Interviewer: The starting design is a 125-residue nanobody against a bacterial acylphosphatase.

The target sequence is: MNARAVREYALIEGEVQGVGFRWFVRSCALRFSLTGWVRNRCDGAVELEAQGEPAALEAFFELVREGPRFAEVRSLTRRRVGIESGYHFEIVF

The nanobody starts as: QVQLVESGGGLVQAGGSLRLSCAASGSSVSDYVMGWYRQAPGKQRELVAAIFFNGGTYYADSVKGRFTISRGNAKNTVYLQMNSLSVEDTAVYYCAASEFYTEIGGRLESPWPYWGQGTQVTVSS

The two are predicted to dock like this:
Amino acid sequence: MNARAVREYALIEGEVQGVGFRWFVRSCALRFSLTGWVRNRCDGAVELEAQGEPAALEAFFELVREGPRFAEVRSLTRRRVGIESGYHFEIVF
Amino acid sequence: QVQLVESGGGLVQAGGSLRLSCAASGSSVSDYVMGWYRQAPGKQRELVAAIFFNGGTYYADSVKGRFTISRGNAKNTVYLQMNSLSVEDTAVYYCAASEFYTEIGGRLESPWPYWGQGTQVTVSS
Repeated sequence: MNARAVREYALIEGEVQGVGFRWFVRSCALRFSLTGWVRNRCDGAVELEAQGEPAALEAFFELVREGPRFAEVRSLTRRRVGIESGYHFEIVF
Repeated sequence: QVQLVESGGGLVQAGGSLRLSCAASGSSVSDYVMGWYRQAPGKQRELVAAIFFNGGTYYADSVKGRFTISRGNAKNTVYLQMNSLSVEDTAVYYCAASEFYTEIGGRLESPWPYWGQGTQVTVSS
């Protein structure tokens, strides 16, 4: 009865660029053993995909919702997406 | 595309219990955020409970502690267990589904493109 990994896409809007948000996200993802990626969007949002155990993902999003110091997360949109192979959580430029 | 059919509504005395079911077809309920709305006559439709991708739940303050939402993936069905019912719970209850949701200032927003037909719950005093 092993929990299966799930993967989610998320879009984070607010005062979220230029405040160390992507590095914060990667730090949180590594803490919870998640794989995926995070990047800035040209419209000012941050977007990510994260994959791992469902409980770990929920704990991760609790931290993302809070954000790092000086960030203001005004909205967080989440969607289930398909599983992908991979071992890393990367910041994509 | 998901199709939703509610059942389990009916007449119940105050203090009683009722369990609503929302059977889904066409897609797995685990790929959606699922919600229960209700609408009393002359009132706006209100979100009562929701269950998220990873099993987290939301409840309106008016039903916390009395209602429980759950998901039965094997039956592709979402349930609403309603306990300690009162006359104020009388409404048509609707099941809804969405592929995504947005949290804004602690509020849940979703487009809710998929709805069931509704099931009547009537609580008599």

How does it sit?

Designer: All structures and outcomes here are computed, with no binder made or measured. Numbering runs sequentially along each chain, not by an antibody scheme.

The binder's CDR3 loop lies along a target strand, Y101 and E103 forming backbone hydrogen bonds with the backbones of target R78 and L76. Binder Y101 also packs against and hydrogen-bonds to R78, T102 does both with target T77, F100 rests on target T77 and R79, and E103 forms a salt bridge with target R65, on a helix. In CDR2, F53 covers target R78, R79 and R80, while N54 hydrogen-bonds to target E8 and touches target P54.

Interviewer: Does the binder swap T102Y improve binding?

Designer: No, it is a large predicted regression. Threonine packs and hydrogen-bonds against target T77, whereas the tyrosine candidate cannot be placed reliably. The ring may be too bulky where the chains run so close.

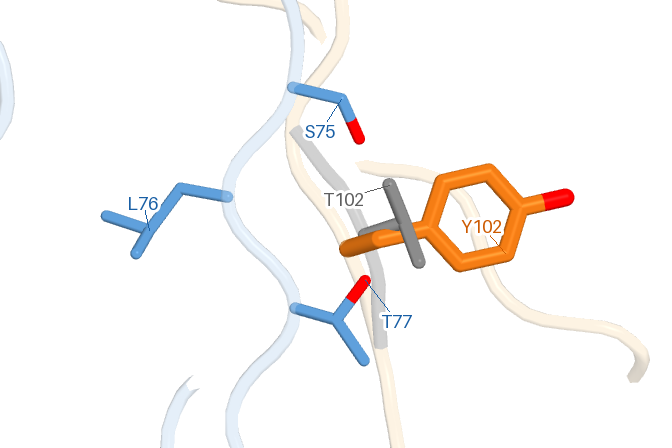
T102Y beside target S75, L76 and T77, with the old side chain gray, the new one orange and target residues blue. Each close-up shows one of several predicted models, with close polar atoms joined by dashes; the text counts only contacts that most of the models share.

Interviewer: Is N54Y favourable or unfavourable?

Designer: Favourable, as modelled, and this candidate becomes the parent sequence for further swaps. Tyrosine keeps the hydrogen bond to target E8 and spreads the packing from target P54 to V6, E8, E58 and R80. Binder D31 also gains a salt bridge with target R80. This patch may welcome more nonpolar surface than asparagine offers, provided the shape fits.

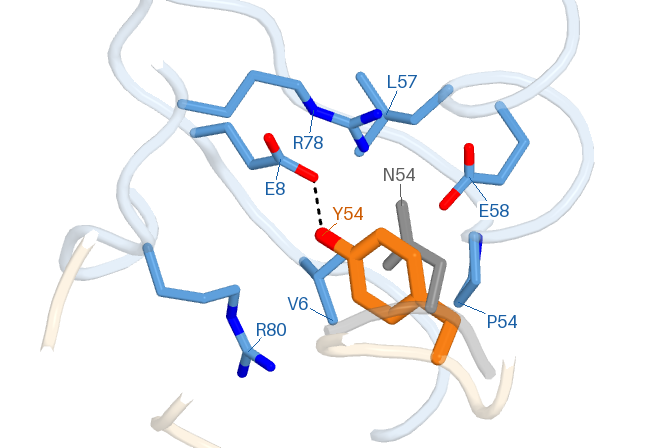
N54Y among target V6, E8, P54, E58 and R80.

Interviewer: Which way does binding move with Y101F+E103L?

Designer: Upward in the prediction, and both swaps join the parent sequence. The backbone bonds to target R78 and L76 survive, as does packing on R78, while the extra hydrogen bond to R78 and the salt bridge with target R65 go. Those polar contacts appear dispensable, though this pair alone cannot show which swap helps.

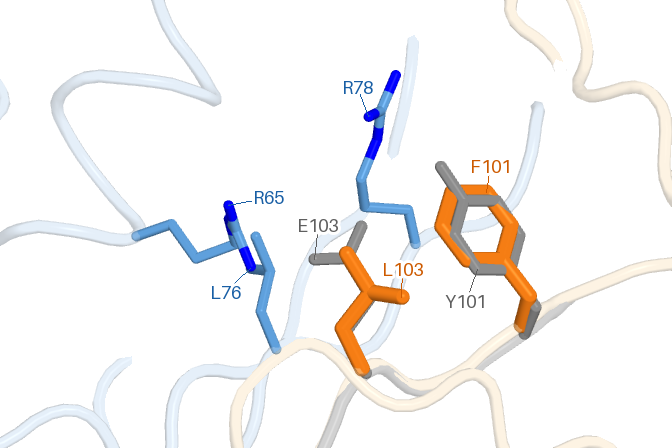
Y101F+E103L with target R65, L76 and R78.

Interviewer: Is F101D an improvement?

Designer: No, predicted binding is far worse. Phenylalanine lies against target R78, but with aspartate no dependable arrangement emerges. An acid beside arginine might seem attractive, yet arginine also offers a hydrocarbon stem and a flat face, which a short carboxylate probably covers poorly.

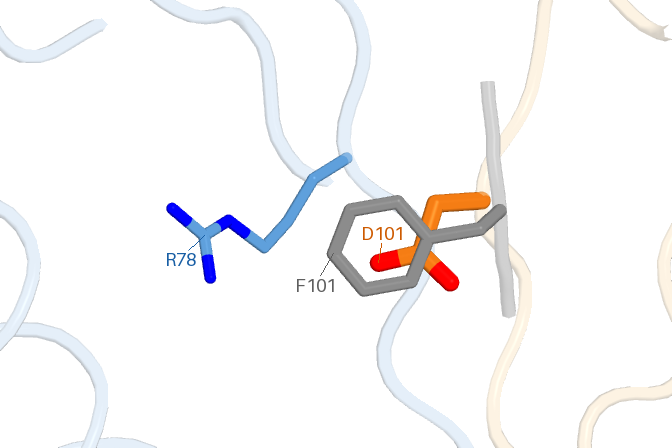
F101D next to target R78.

Interviewer: Is L103Q favourable for binding?

Designer: Unfavourable, by prediction. Glutamine retains leucine's backbone bond to target L76 and adds packing against target R65, so the contacts do not explain the drop. One possibility is the cost of partly shielding a polar group from water.

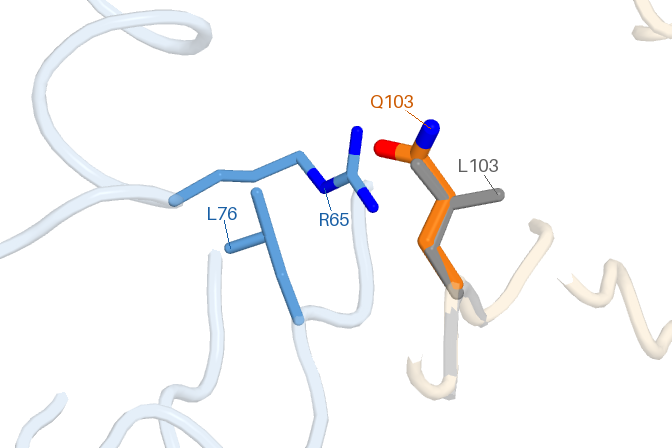
L103Q with target R65 and L76.

Interviewer: And the direction for L103Y?

Designer: Steeply downward in modelled binding. Tyrosine likewise holds the backbone bond to target L76 and leans on target R65. No lost contact accounts for it, though a rigid ring may fit this spot less easily than leucine.

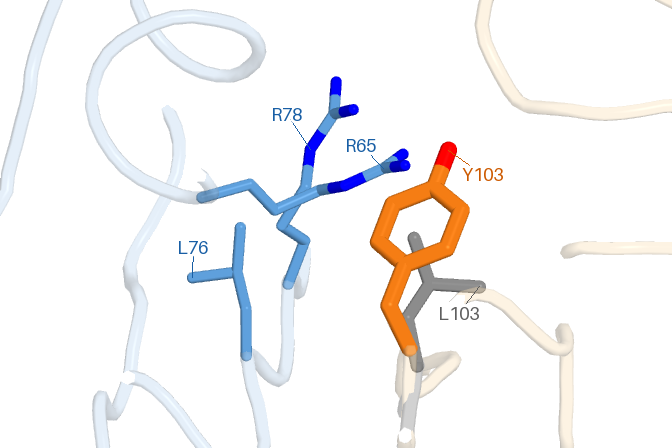
L103Y near target R65, L76 and R78.

Interviewer: Does F53Q+F101L improve on the parent sequence?

Designer: No, a large regression is predicted. Binder F53 packs across target E8, R78, R79 and R80, whereas glutamine only grazes R80, and binder S30 loses its backbone hydrogen bond to that arginine. Leucine at 101 preserves the bond and packing with target R78. That points toward position 53, but the swaps are not separated.

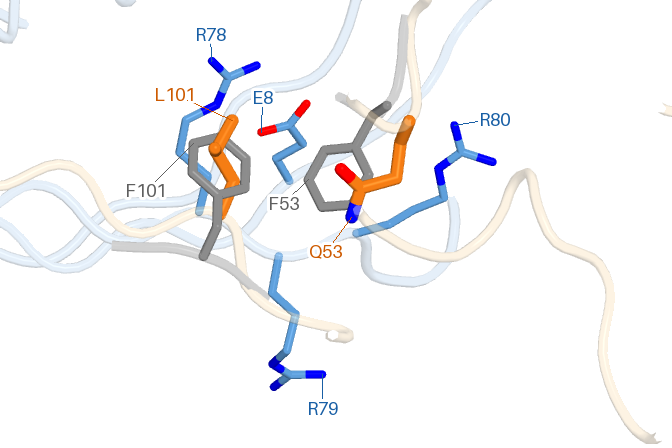
F53Q+F101L with target E8, R78, R79 and R80.

Interviewer: Would you call G106A favourable or unfavourable?

Designer: Neither; it looks neutral in the prediction. Glycine just brushes target R65, and alanine has no lasting contact, although binder G105 gains a backbone hydrogen bond to R65. Position 106 seems peripheral, and the parent sequence keeps glycine.

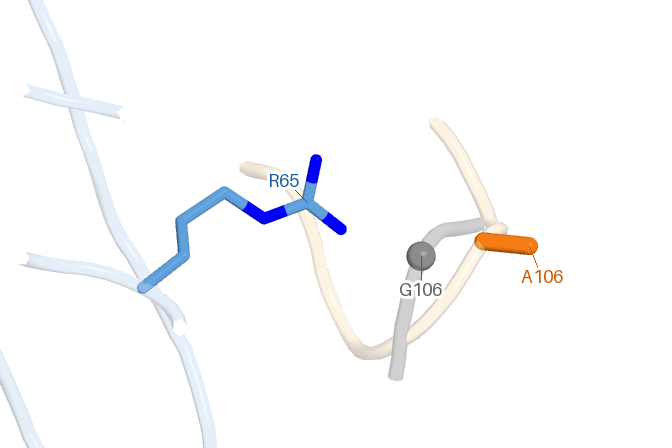
G106A near target R65.

Interviewer: Where does Y54N+F100V take binding?

Designer: Downward, as computed. Asparagine still bonds to target E8 and touches target P54 and E58, but gives up tyrosine's packing on V6, E8 and R80. Valine keeps phenylalanine's contact with target R79 and loses T77. Both swaps thin the packing, so either could contribute.

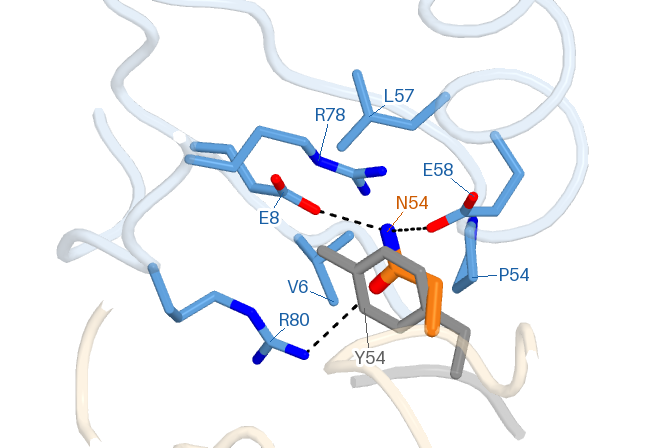
The Y54N swap among target V6, E8, P54, E58 and R80.

Interviewer: Does L103D represent an improvement?

Designer: No, a predicted regression. Aspartate keeps the backbone bond to target L76 and adds both packing and a salt bridge with target R65. A charge pair has to repay the cost of shedding water, and perhaps this one does not. Leucine stays.

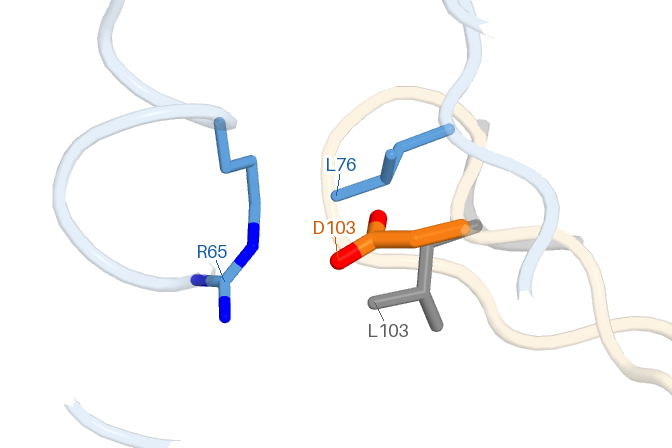
L103D beside target R65 and L76.

Interviewer: Is F53Y+L103I favourable or unfavourable?

Designer: Strongly unfavourable in the model. Tyrosine at 53 still meets target E8, R79 and R80 but loses R78, and binder Y54 stops packing on R80. Isoleucine retains the backbone bond to target L76. The visible losses are in CDR2, yet branching close to the backbone at 103 could also matter.

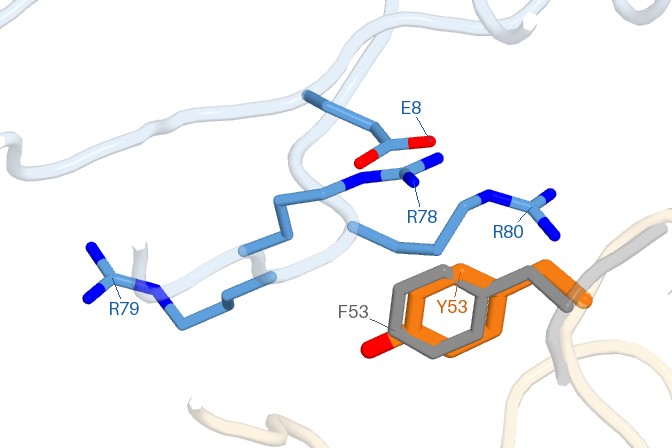
The F53Y swap with target E8, R78, R79 and R80.

Interviewer: Does E99D shift binding in either direction?

Designer: No directional change is expected. Glutamate only skims target R78, R79 and R80, while the shorter aspartate forms a salt bridge with R79. Water may compete for that pairing enough to cancel any gain. The swap is not carried forward.

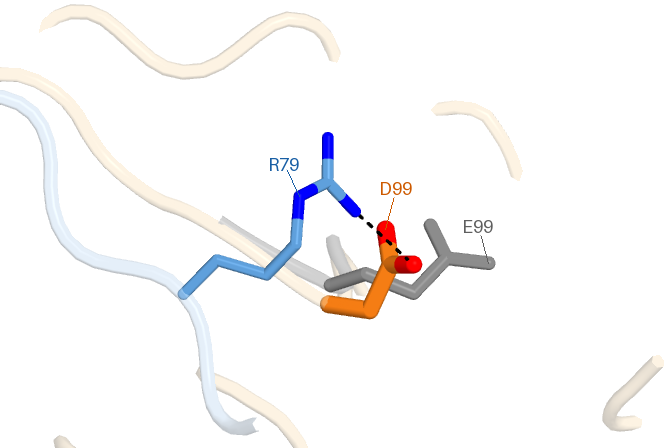
E99D next to target R79.

Interviewer: Is the D31I candidate an improvement?

Designer: No; predicted binding is neither better nor worse. The salt bridge with target R80 gives way to a glancing contact, and binder S30 loses its backbone bond to R80. These CDR1 links apparently contribute little on balance. The parent sequence keeps D31.

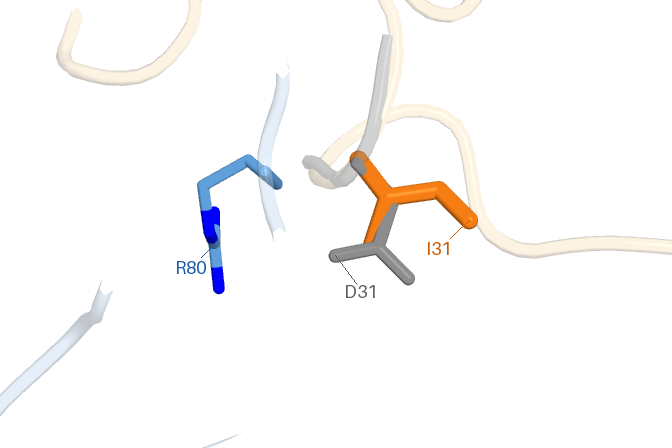
D31I beside target R80.

Interviewer: How about Y54W, favourable or not?

Designer: Very unfavourable, the prediction says. Tryptophan hydrogen-bonds to target E58 instead of E8 and packs on E58 and R78, leaving tyrosine's contacts with target V6, E8, P54 and R80. Binder F53 also comes away from E8. The double ring seems too large to sit where tyrosine does.

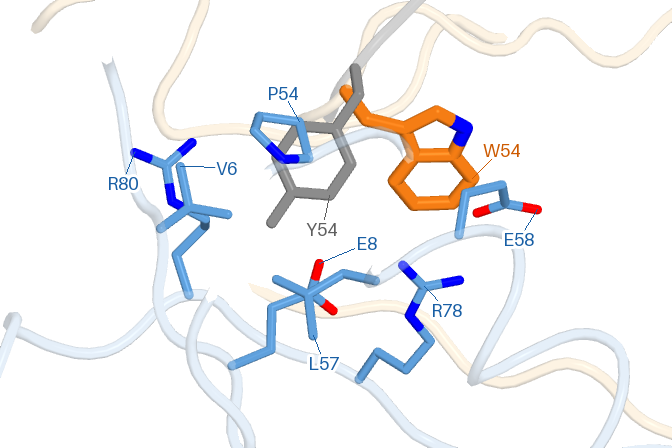
Y54W among target V6, E8, P54, E58, R78 and R80.

Interviewer: Which direction for F101M+G106A?

Designer: Neither; computed binding holds about level, and the parent sequence stands. Methionine reproduces phenylalanine's backbone bond and packing with target R78. Position 106 remains at the fringe of target R65, binder G105 gains a backbone bond to R65, and binder F53 loses contact with target E8. Since G106A alone looks neutral, methionine seems a fair nonpolar substitute at 101.

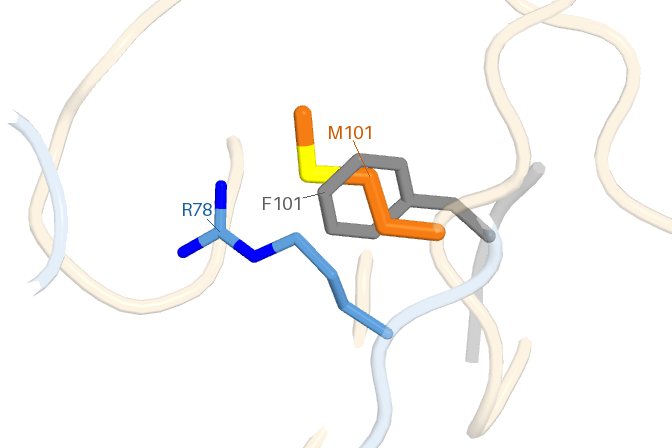
The F101M swap against target R78.

Interviewer: Does F101D+I104E improve binding?

Designer: No, it is a large predicted regression. In the parent sequence, F101 holds target R78 and I104 lightly meets target R74 and S75, but this candidate has no trustworthy placement. F101D alone does similar harm, so the effect of I104E cannot be read.

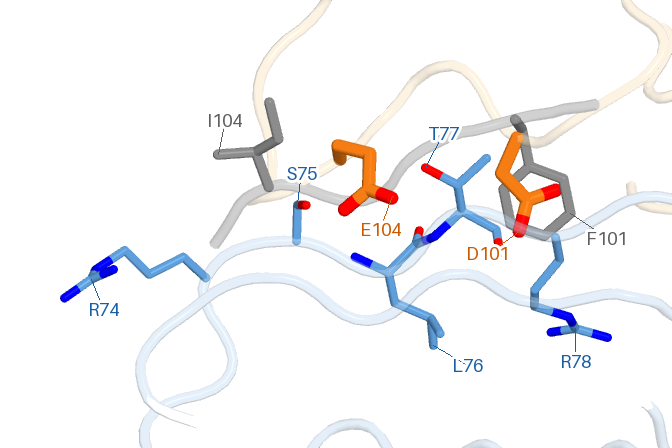
F101D+I104E laid onto the parent sequence's pose, along target R74 through R78.

Interviewer: Is Y54A favourable or unfavourable?

Designer: Favourable for predicted binding, and alanine enters the parent sequence. It gives up the hydrogen bond to target E8 and the packing on V6, E8 and R80, sitting instead against the target helix at P54, L57 and E58. Binder G56 gains a backbone hydrogen bond to E58, and binder S30 gains a hydrogen bond to target R80. A methyl group may let the loop settle closer, without asparagine's polarity or the bulk of a ring.

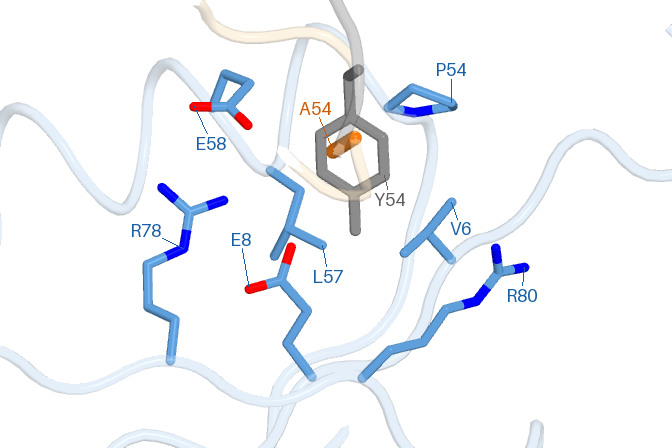
Y54A among target V6, E8, P54, L57, E58 and R80.

Interviewer: Which way does D31S move binding?

Designer: Neither way, as modelled, so aspartate remains. Serine replaces the salt bridge to target R80 with only a faint contact. As with isoleucine, this suggests that the charge at 31 is optional.

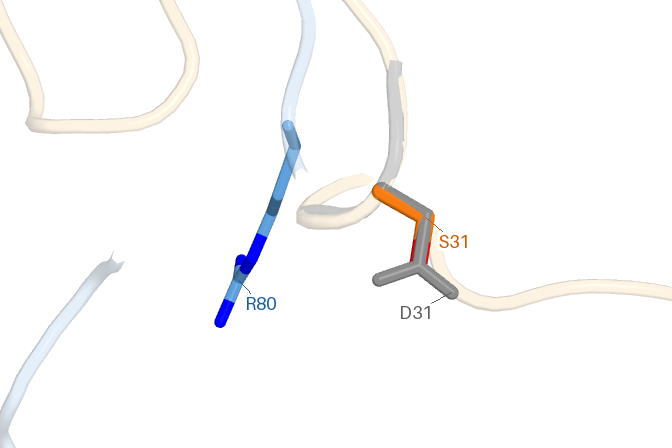
D31S near target R80.

Interviewer: Is F101Y an improvement?

Designer: No, predicted binding falls sharply. Tyrosine keeps the backbone bond and packing with target R78 and adds a hydrogen bond to it. However, binder A54 loses contact with target L57, and binder G56 loses its bond to target E58. Accommodating the hydroxyl may shift CDR2 away from the helix, so that a local gain costs contacts elsewhere.

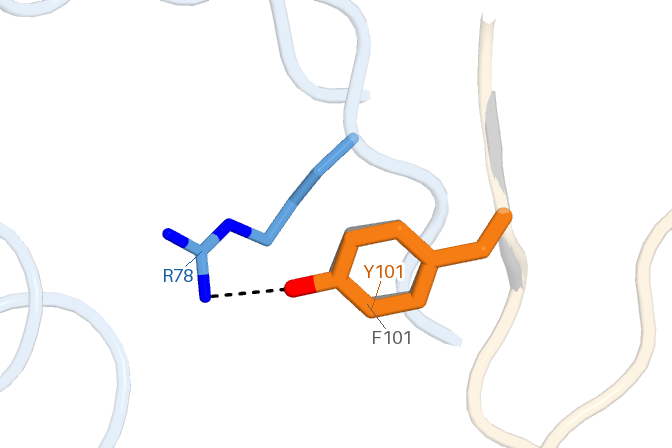
F101Y against target R78.

Interviewer: Which design comes out best overall?

Designer: The one carrying N54A+Y101F+E103L relative to the start. It is predicted to bind far better, and its interface is modelled with confidence.

Its sequence is: QVQLVESGGGLVQAGGSLRLSCAASGSSVSDYVMGWYRQAPGKQRELVAAIFFAGGTYYADSVKGRFTISRGNAKNTVYLQMNSLSVEDTAVYYCAASEFFTLIGGRLESPWPYWGQGTQVTVSS

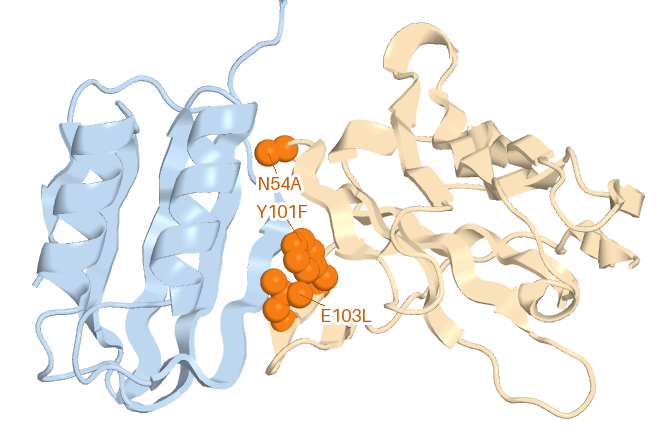
The whole final complex, with the target pale blue, the binder pale orange and the side chains changed by N54A+Y101F+E103L as orange spheres.

Interviewer: So what does this target want from a binder?

Designer: The predictions favour a CDR3 that pairs its backbone with target L76 and R78. Along that strand, they favour phenylalanine at binder position 101, with methionine apparently tolerated, a compact threonine at 102 against target T77, and leucine at 103, which in the final design rests on target R65. In CDR2, they favour F53 across target E8 and R78 through R80, although its replacements come only in pairs, and a small nonpolar alanine at 54 against the helix, with tyrosine next best. Binder positions 31, 99 and 106 tolerate the swaps seen here.

They argue against tryptophan at 54, tyrosine at 101, 102 or 103, aspartate at 101 or 103, and glutamine at 103. Although this face of the target is rich in arginine, predicted binding seems to depend more on backbone pairing and well-fitted nonpolar side chains than on additional salt bridges.